The surface covered by the binder was a broad, mostly greasy face of a cupin domain, built largely from β-strands and edged by loops, with a few polar and acidic residues among the hydrophobic ones. The target was the quercetin 2,3-dioxygenase C-terminal cupin domain-containing protein from Pseudonocardiaceae, and the binder was a minibinder of 85 residues. All structures and all effects on binding described here were computed; none was measured.

Target sequence: MSAGVFHLGEPGEIDPRAVLTGPLSAIRRVRLGAGESVELRAEGVEFSFFVLAGGGTAVTSATEVGLHEGVSVTAPLGTVLTVAAGADGLEYFLVQLDVPDRGGS
Starting binder sequence: SDITIILFQDDDDQSYLFLAMSKKTIKRWAKSWEFLAPNLSPPMQALVQQMEQMLQQAEEASEGDDDDDDEDYYLAFNFPKSLFQ

Structure prediction before any mutation:
């Protein structure tokens, strides 16, 4: 039995593998200033994030999603996503899960 | 604006993630959930399904959320090790 308690009162990252075995591989709290952007790539992983404050956009080659407080976005394997903060900045909470190898054997 | 995360692995190798947040935050999530695609791998599919169930239950339990009750509510996610074979 193992356990850990963590607090993200400021932007930061937790490595869940320090406590768990399994697919949960990252937990992040991210803050982007006005007009900043980041690229998220779902390579061998998938993401889900939840907007905590501010707003912006999440854009792939095929779609665009408006972001505001309370929006959750889930990016399946293979997604390349640009997250851009609007005029009020953007803060979000993200979990990342590893995707098992296809062959399994 | 603190987010409390509890990670726990029991003696049967079941892994858990608990997130503590206010009831007001839970209700906001329940009304604004968006997805980019439906074809998620099993680990993320399990997380999303558990999230949706918990958010729907929180929304139903918290009608009239103008109460000043700031009590924390825990979202609990289980990741069976079969997802990691």
């Amino acid at each position: 039995m193992s356990a850990g308690v963590f607090h993200l009162g400021e932007p930061g990252e937790i490595d869940p593998r320090a406590v768990l075995t399994g697919p949960l591989s990252a937990i992040r709290r991210v803050r982007l200033g006005a007009g900043e952007s980041v690229e998220l790539r779902a390579e061998g992983v998938e993401f889900s994030f939840f907007v905590l404050a501010g707003g912006g956009t999440a854009v792939t080659s095929a779609t665009e999603v408006g972001l505001h407080e309370g929006v959750s976005v889930t990016a399946p394997l293979g997604t390349v996503l640009t997250v851009a903060a609007g005029a009020d900045g953007l803060e979000y909470f993200l979990v990342q899960l590893d995707v098992p190898d296809r062959g399994g054997s | 604006s603190d987010i409390t995360i509890i990670l726990f692995q029991d003696d049967d190798d079941q892994s858990y993630l608990f997130l503590a947040m206010s009831k007001k935050t839970i209700k906001r999530w329940a009304k604004s959930w968006e997805f980019l695609a439906p074809n998620l791998s099993p680990p993320m599919q399990a997380l999303v399904q558990q999230m949706e169930q918990m958010l729907q239950q929180a929304e139903e339990a918290s009608e009239g959320d103008d109460d000043d009750d700031d009590e924390d509510y825990y979202l609990a996610f289980n990741f069976p090790k079969s997802l990691f074979q």

In the starting model, the binder's first strand paired with the target's N-terminal strand (S2 to L8), and its third strand ran beside target S72 and T74. Its second helix sat over target E46 to S48 and L97, while its C-terminal end reached target G22 and P23. Each mutant below was compared with the template, the best design up to that point, and replaced it only if it ranked higher.

The first mutant carried one change, S15E, and was computed to be favorable, so it became the template. Binder S15, in the second strand, had touched target L20 and bonded through its side chain to the backbone of T21. E15 kept both contacts and added hydrogen bonds to the T21 side chain and the G22 backbone. The longer polar side chain probably reached more of this polar loop.

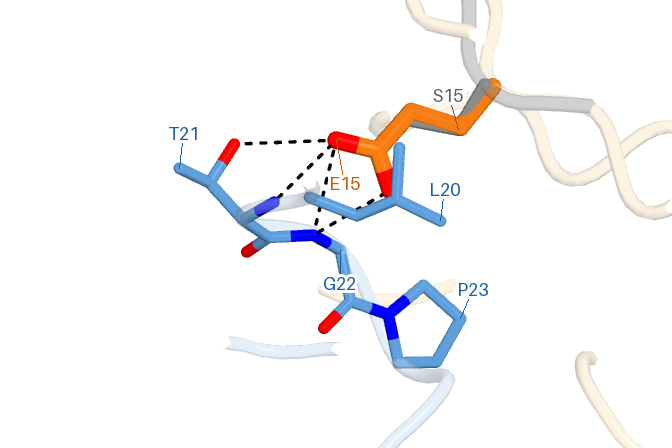
Close-up of S15E, with the old side chain in gray, the new one in orange and target residues L20, T21, G22 and P23 in blue. Dashes in these pictures mark polar contacts in a single prediction; the discussion ignores those that don't recur across predictions.

The next mutant combined R28Y, M44F and F84Y, and was expected to reduce affinity by a large margin; the template stayed. R28, in the first helix, had formed a salt bridge with target E69, whereas Y28 only lay against it. F44 touched the same target residues as M44 had, and Y84 kept P23 and P100 but lost G22 and D98. Loss of the positive charge facing E69 is a likely contributor, though the three changes were not separated.

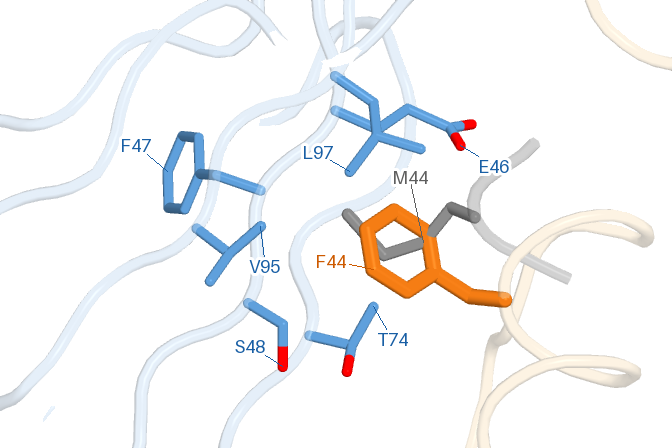
Close-up of M44F, with target residues E46, F47, S48, T74, V95 and L97.

I5V and F8E were then made together, and the mutant ranked level with the template, which was kept. Both positions are in the first strand. V5 held its backbone pairing with target F6 and its contacts with I14 and F93, losing only L8. F8 had rested on target M1, while E8 lay against A3 instead. V5 is still hydrophobic, which may be why so little changed there.

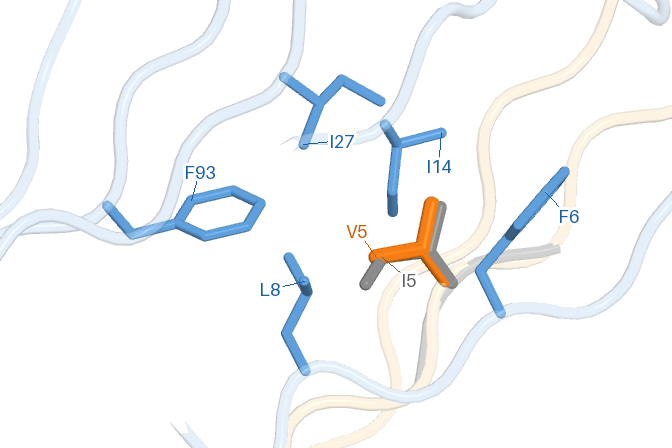
Close-up of I5V, with target residues F6, L8, I14, I27 and F93.

S1A, D2T and L36F came next as a set, with no clear effect by the score, and the template did not change. A1 kept the hydrogen bond from its backbone to target R29, which does not depend on the side chain. T2 lost the bonds D2 had made to H7 and to the backbone of G9. F36 exchanged contacts with V73 and L81 for one with V71, and its backbone paired with S72 and T74. Gains and losses may have offset each other.

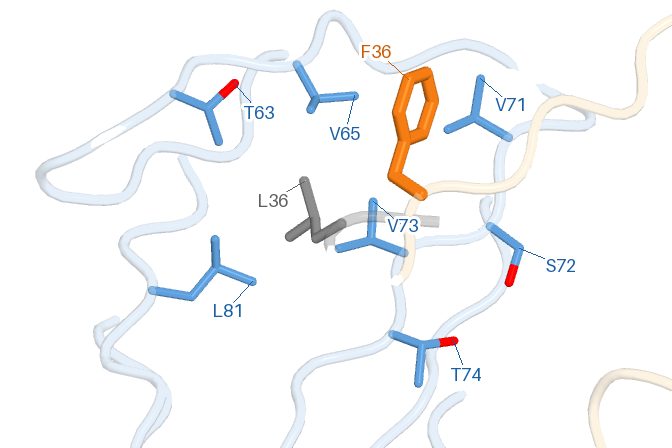
Close-up of L36F, with target residues T63, V65, V71, S72, V73, T74 and L81.

The mutant with L7Y, R28H and E34W was inferior by a wide margin, and the template stood. In the template, L7 filled a greasy spot formed by target F6, P16, V19 and L20, R28 bridged to E69, and E34 touched V71 while its backbone paired with S72. The mutant could not be placed reliably on the target, so its contacts cannot be compared. A larger, more polar tyrosine may have suited the L7 pocket poorly, but the blame cannot be assigned.

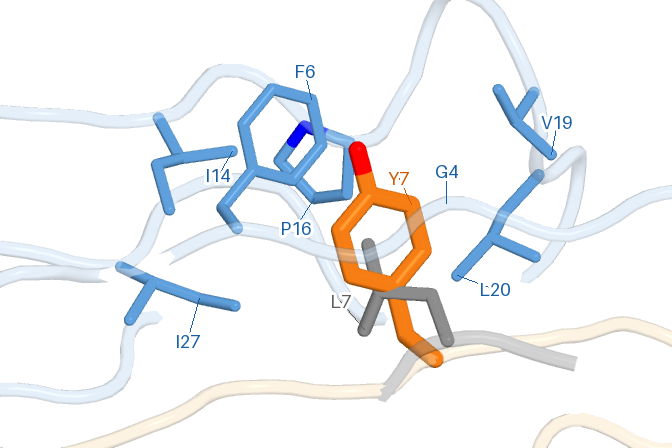
Close-up of L7Y, with target residues G4, F6, I14, P16, V19, L20 and I27.

F84A was tested alone and was computed to be unfavorable, leaving the template as it was. F84, in the C-terminal loop, had covered target G22, P23, D98 and P100. A84 held no lasting contact with the target. Since nothing else was changed, the loss can be put down to this position: alanine was probably too small to cover the patch.

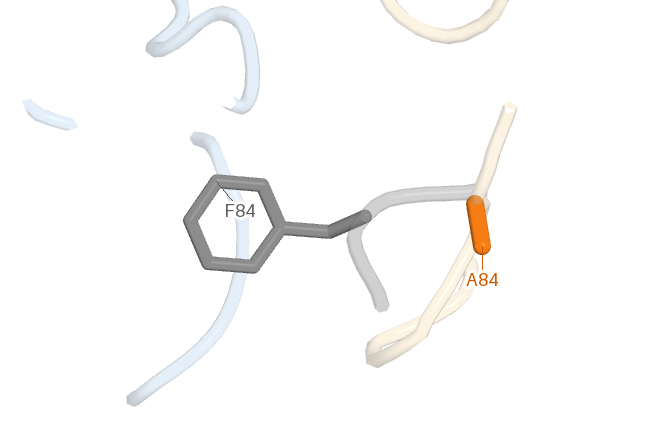
Close-up of F84A, with the old binder laid onto the new pose and no target residue near enough to be drawn.

E34V, L47F and F84W were combined in the following mutant, which ranked higher and became the template. V34 lay against target V65, and its backbone paired with both S72 and T74. F47, in the second helix, reached F50 and V95 as well as L97, the only one L47 had touched. W84 covered T21, G22 and P23, giving up D98 and P100. Added hydrophobic and aromatic surface plausibly helped, but the share of each change is unknown.

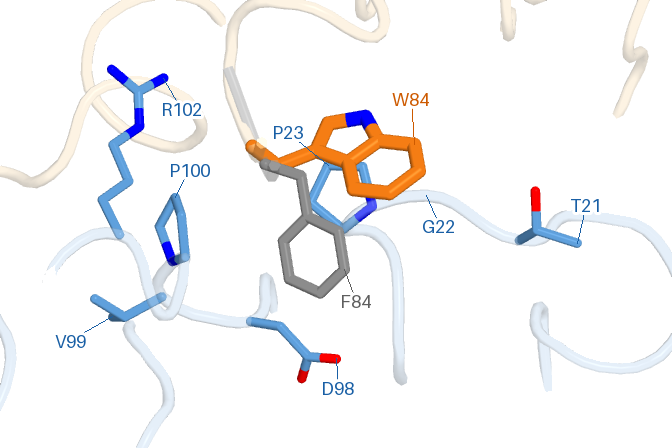
Close-up of F84W, with target residues T21, G22, P23, D98, V99, P100 and R102.

With E15T and L40Y, the mutant was expected to enhance affinity again, and it was adopted as the template. T15 gave up the contacts with target T21 but kept L20 and the bond to the G22 backbone. L40 had touched T74 and P76; Y40 added E46 and A75, plus a side-chain hydrogen bond to the backbone of T74. Tyrosine's ring and hydroxyl together suit this mixed patch, which may explain the gain, although T15 was not tested apart from it.

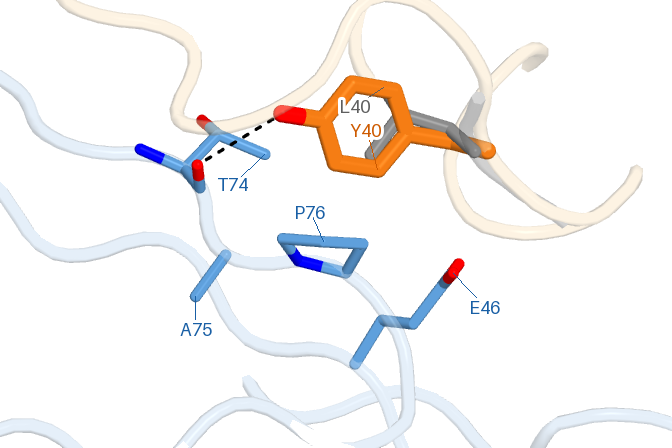
Close-up of L40Y, with target residues E46, T74, A75 and P76.

Q9N, D11N and F79D gave a mutant that was far inferior by the score, so the template remained. N9 still paired with target S2 but traded L20 and T21 for V19. N11 lost the bond D11 had made to the backbone of M1. D79 bonded to the backbones of G22 and L24, yet lost the contacts of F79 with P23 and L97. A charged side chain was probably a poor substitute for an aromatic one beside those greasy residues, but the changes were not tested singly.

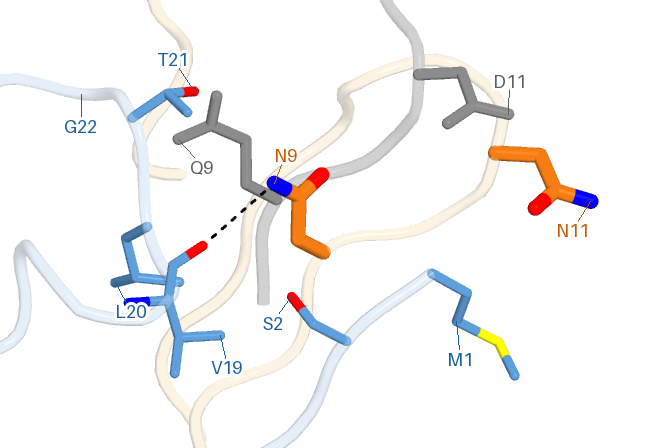
Close-up of Q9N and D11N, with target residues M1, S2, V19, L20, T21 and G22.

Y40H and Q85E were paired next, and the mutant ranked much lower; neither change was kept. H40 gained a hydrogen bond to target E46 but lost A75 and the bond to the T74 backbone. Q85 had only grazed T21, and E85 lost even that. The smaller ring at position 40 may have covered the patch less well, though Q85E could also have played a part.

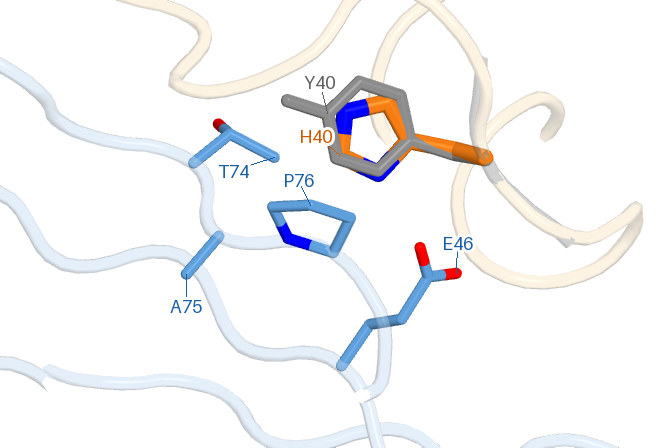
Close-up of Y40H, with target residues E46, T74, A75 and P76.

S32N and W33I, neighbors in the third strand, were computed to be unfavorable together, and the template held. N32 kept its backbone pairing with target S72, lost that with G70 and touched V71. W33 had lain against S72 and bonded to T74, while I33 made only a glancing contact with S72. Isoleucine has no side-chain group able to replace the bond to T74, a likely part of the loss.

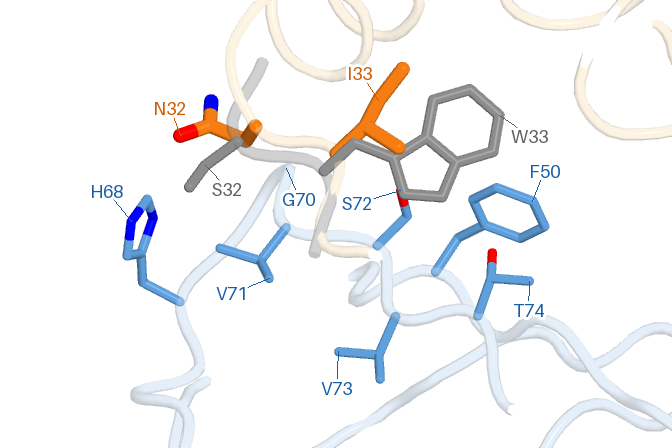
Close-up of S32N and W33I, with target residues F50, H68, G70, V71, S72, V73 and T74.

I5V was then made by itself, and the mutant scored about even with the template, which stayed in place. V5 no longer touched target F6 and L8 with its side chain, but it still met I14, I27 and F93 and kept its backbone pairing with F6. Valine is only slightly smaller and equally nonpolar, which fits the small effect.

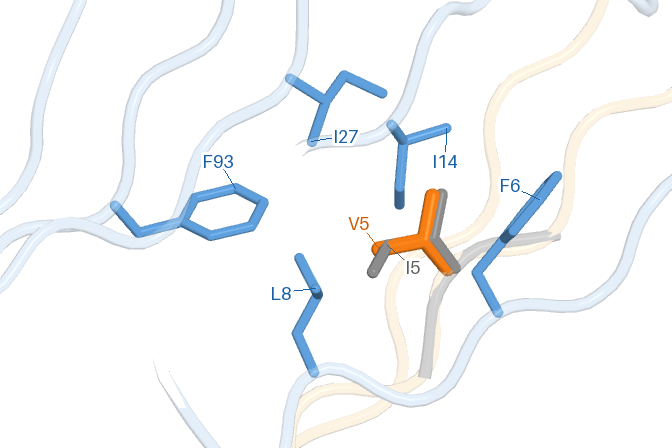
Close-up of I5V in this single mutant, with target residues F6, L8, I14, I27 and F93.

I5V and S32N together were also nearly neutral by the score, and the template was unchanged. V5 behaved as it had alone. N32 again gave up the backbone pairing with target G70 and touched V71, so this exchange appears tolerable.

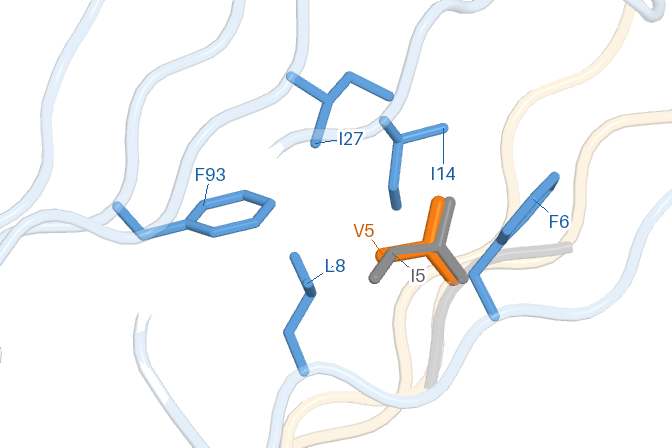
Close-up of I5V in the mutant with S32N, with target residues F6, L8, I14, I27 and F93.

Q9R and W29F left the predicted affinity much where it was, and the template was retained. R9 kept its backbone pairing with target S2 and its contact with L20, but lost the hydrogen bonds Q9 had made to T21. F29 still lay against F50 and F93 and added L52. One aromatic had replaced another there, which may be why little was lost.

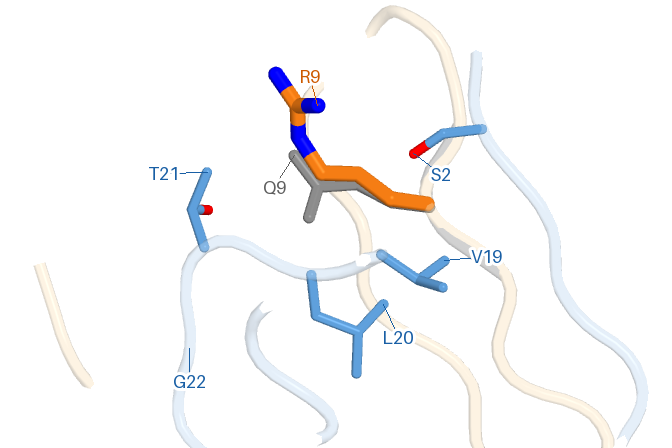
Close-up of Q9R, with target residues S2, V19, L20, T21 and G22.

D2E and S32N made a mutant that ranked lower than the template, which remained. E2 kept the hydrogen bond to target H7 but lost those to the backbones of L8 and G9. N32 made the same exchange as before. The contacts do not settle the cause, because D2T had lost similar bonds in an earlier set without a clear penalty.

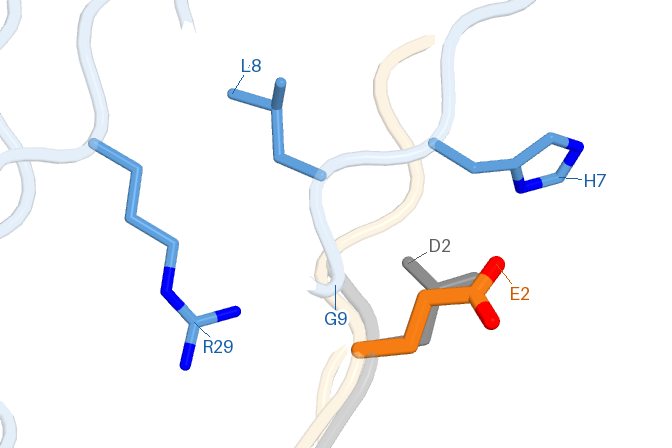
Close-up of D2E, with target residues H7, L8, G9 and R29.

Q9K, P43Y and Q85S were expected to reduce affinity as a set, and the template was kept. K9, like R9, retained target S2 and L20 but not T21. Y43, in the second helix, touched P23 but no longer P100, and S85 lost the slight contact with T21. Because R9 had been tolerated with similar losses, the contacts at position 9 alone do not explain the result.

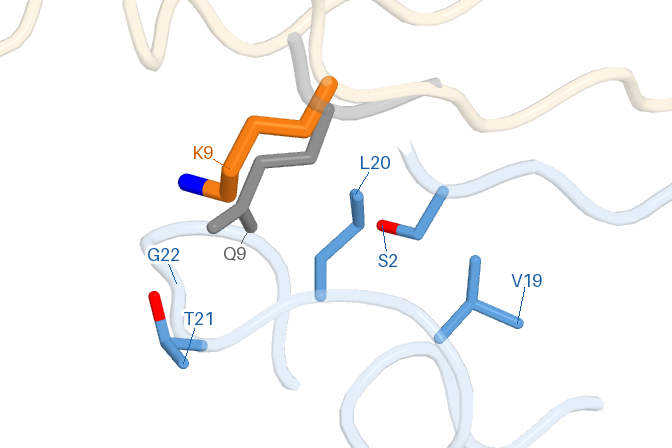
Close-up of Q9K, with target residues S2, V19, L20, T21 and G22.

R28K, a single change, was close to neutral by the score, and the template stayed. K28 preserved the salt bridge with target E69 and also lay against it. Lysine carries the same positive charge as arginine, which probably accounts for the tolerance.

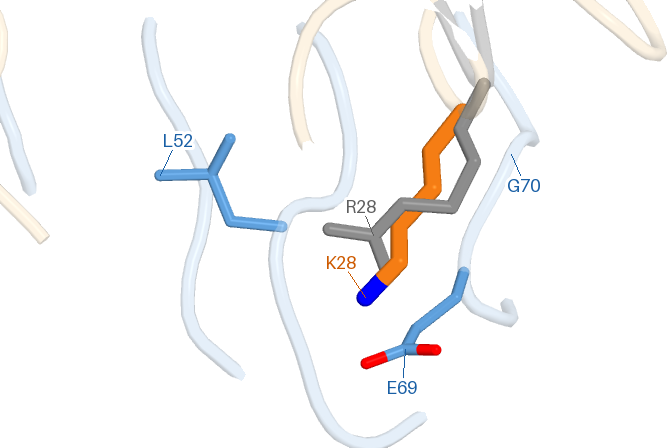
Close-up of R28K, with target residues L52, E69 and G70.

F8E and S32N together were computed to be strongly unfavorable, so the template was not replaced. F8 had rested on target M1, whereas E8 made only faint contact with S2, A3 and L20. S32N had been tolerated beside I5V, so suspicion falls on F8E. Yet F8E had itself passed without clear cost in an earlier template, and the contacts do not explain the difference.

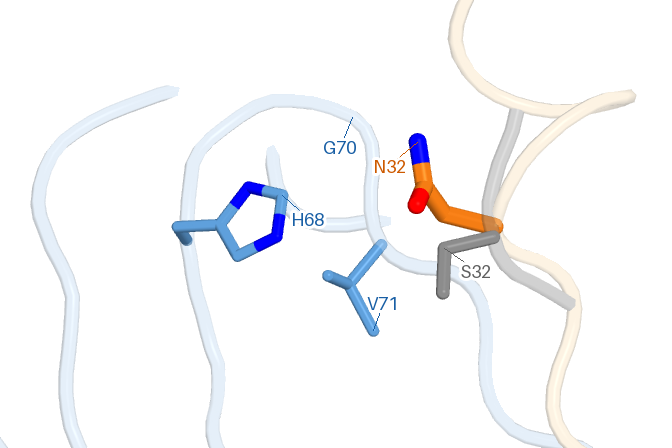
Close-up of S32N, with target residues H68, G70 and V71.

I5V, R28K and V48I produced a mutant on a par with the template, which was left as it was. V5 and K28 kept the main contacts seen in their single mutants, and I48, like V48, only brushed target T74. All three changes preserved the character of the side chain, consistent with the small effect.

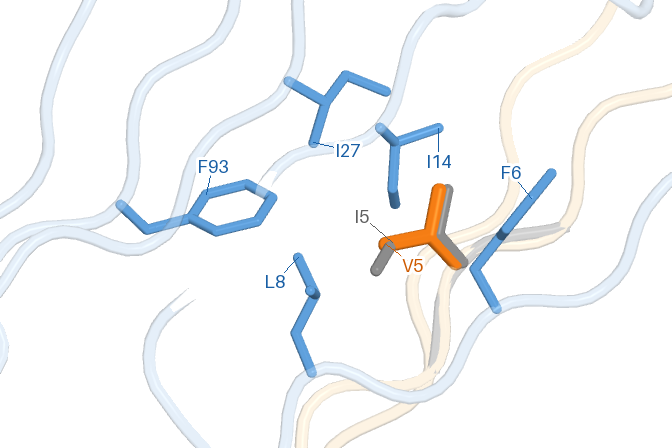
Close-up of I5V in the mutant with R28K and V48I, with target residues F6, L8, I14, I27 and F93.

The best design overall was therefore the template set by the mutant with E15T and L40Y. It differed from the start by S15T, E34V, L40Y, L47F and F84W, and its predicted affinity ranked far higher.

Final binder sequence: SDITIILFQDDDDQTYLFLAMSKKTIKRWAKSWVFLAPNYSPPMQAFVQQMEQMLQQAEEASEGDDDDDDEDYYLAFNFPKSLWQ

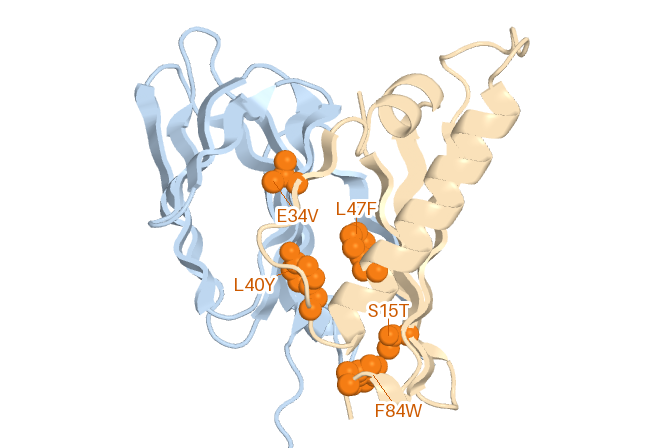
The whole final complex, with the target in pale blue, the binder in pale orange and the side chains that differ from the start as orange spheres.

The predictions favor a binder that meets this target with a nonpolar first strand, aromatic side chains around the edges and a positive charge opposite E69. Position 84 had the clearest need: a large aromatic over target G22 and P23, since alanine alone was costly, and tryptophan was part of a successful set. Position 40 seemed to favor tyrosine, which can both cover target T74 to P76 and hydrogen-bond, although each test there included a second change. Phenylalanine at 47 and valine at 34 came with a gain, but neither was isolated.

Position 28 should stay positively charged: lysine was tolerated, while the sets with tyrosine or histidine fell sharply. Position 5 accepts isoleucine or valine. Position 15 took a polar side chain in every design, with threonine present in the best one. Position 9 tolerated arginine, so its bonds to target T21 seem dispensable.

The predictions advise against alanine at 84, and more tentatively against an acid at 79 or the loss of tryptophan at 33. Glutamate at 8 is a risk, having given mixed results. Tyrosine at 7 is also best avoided until it has been tested alone.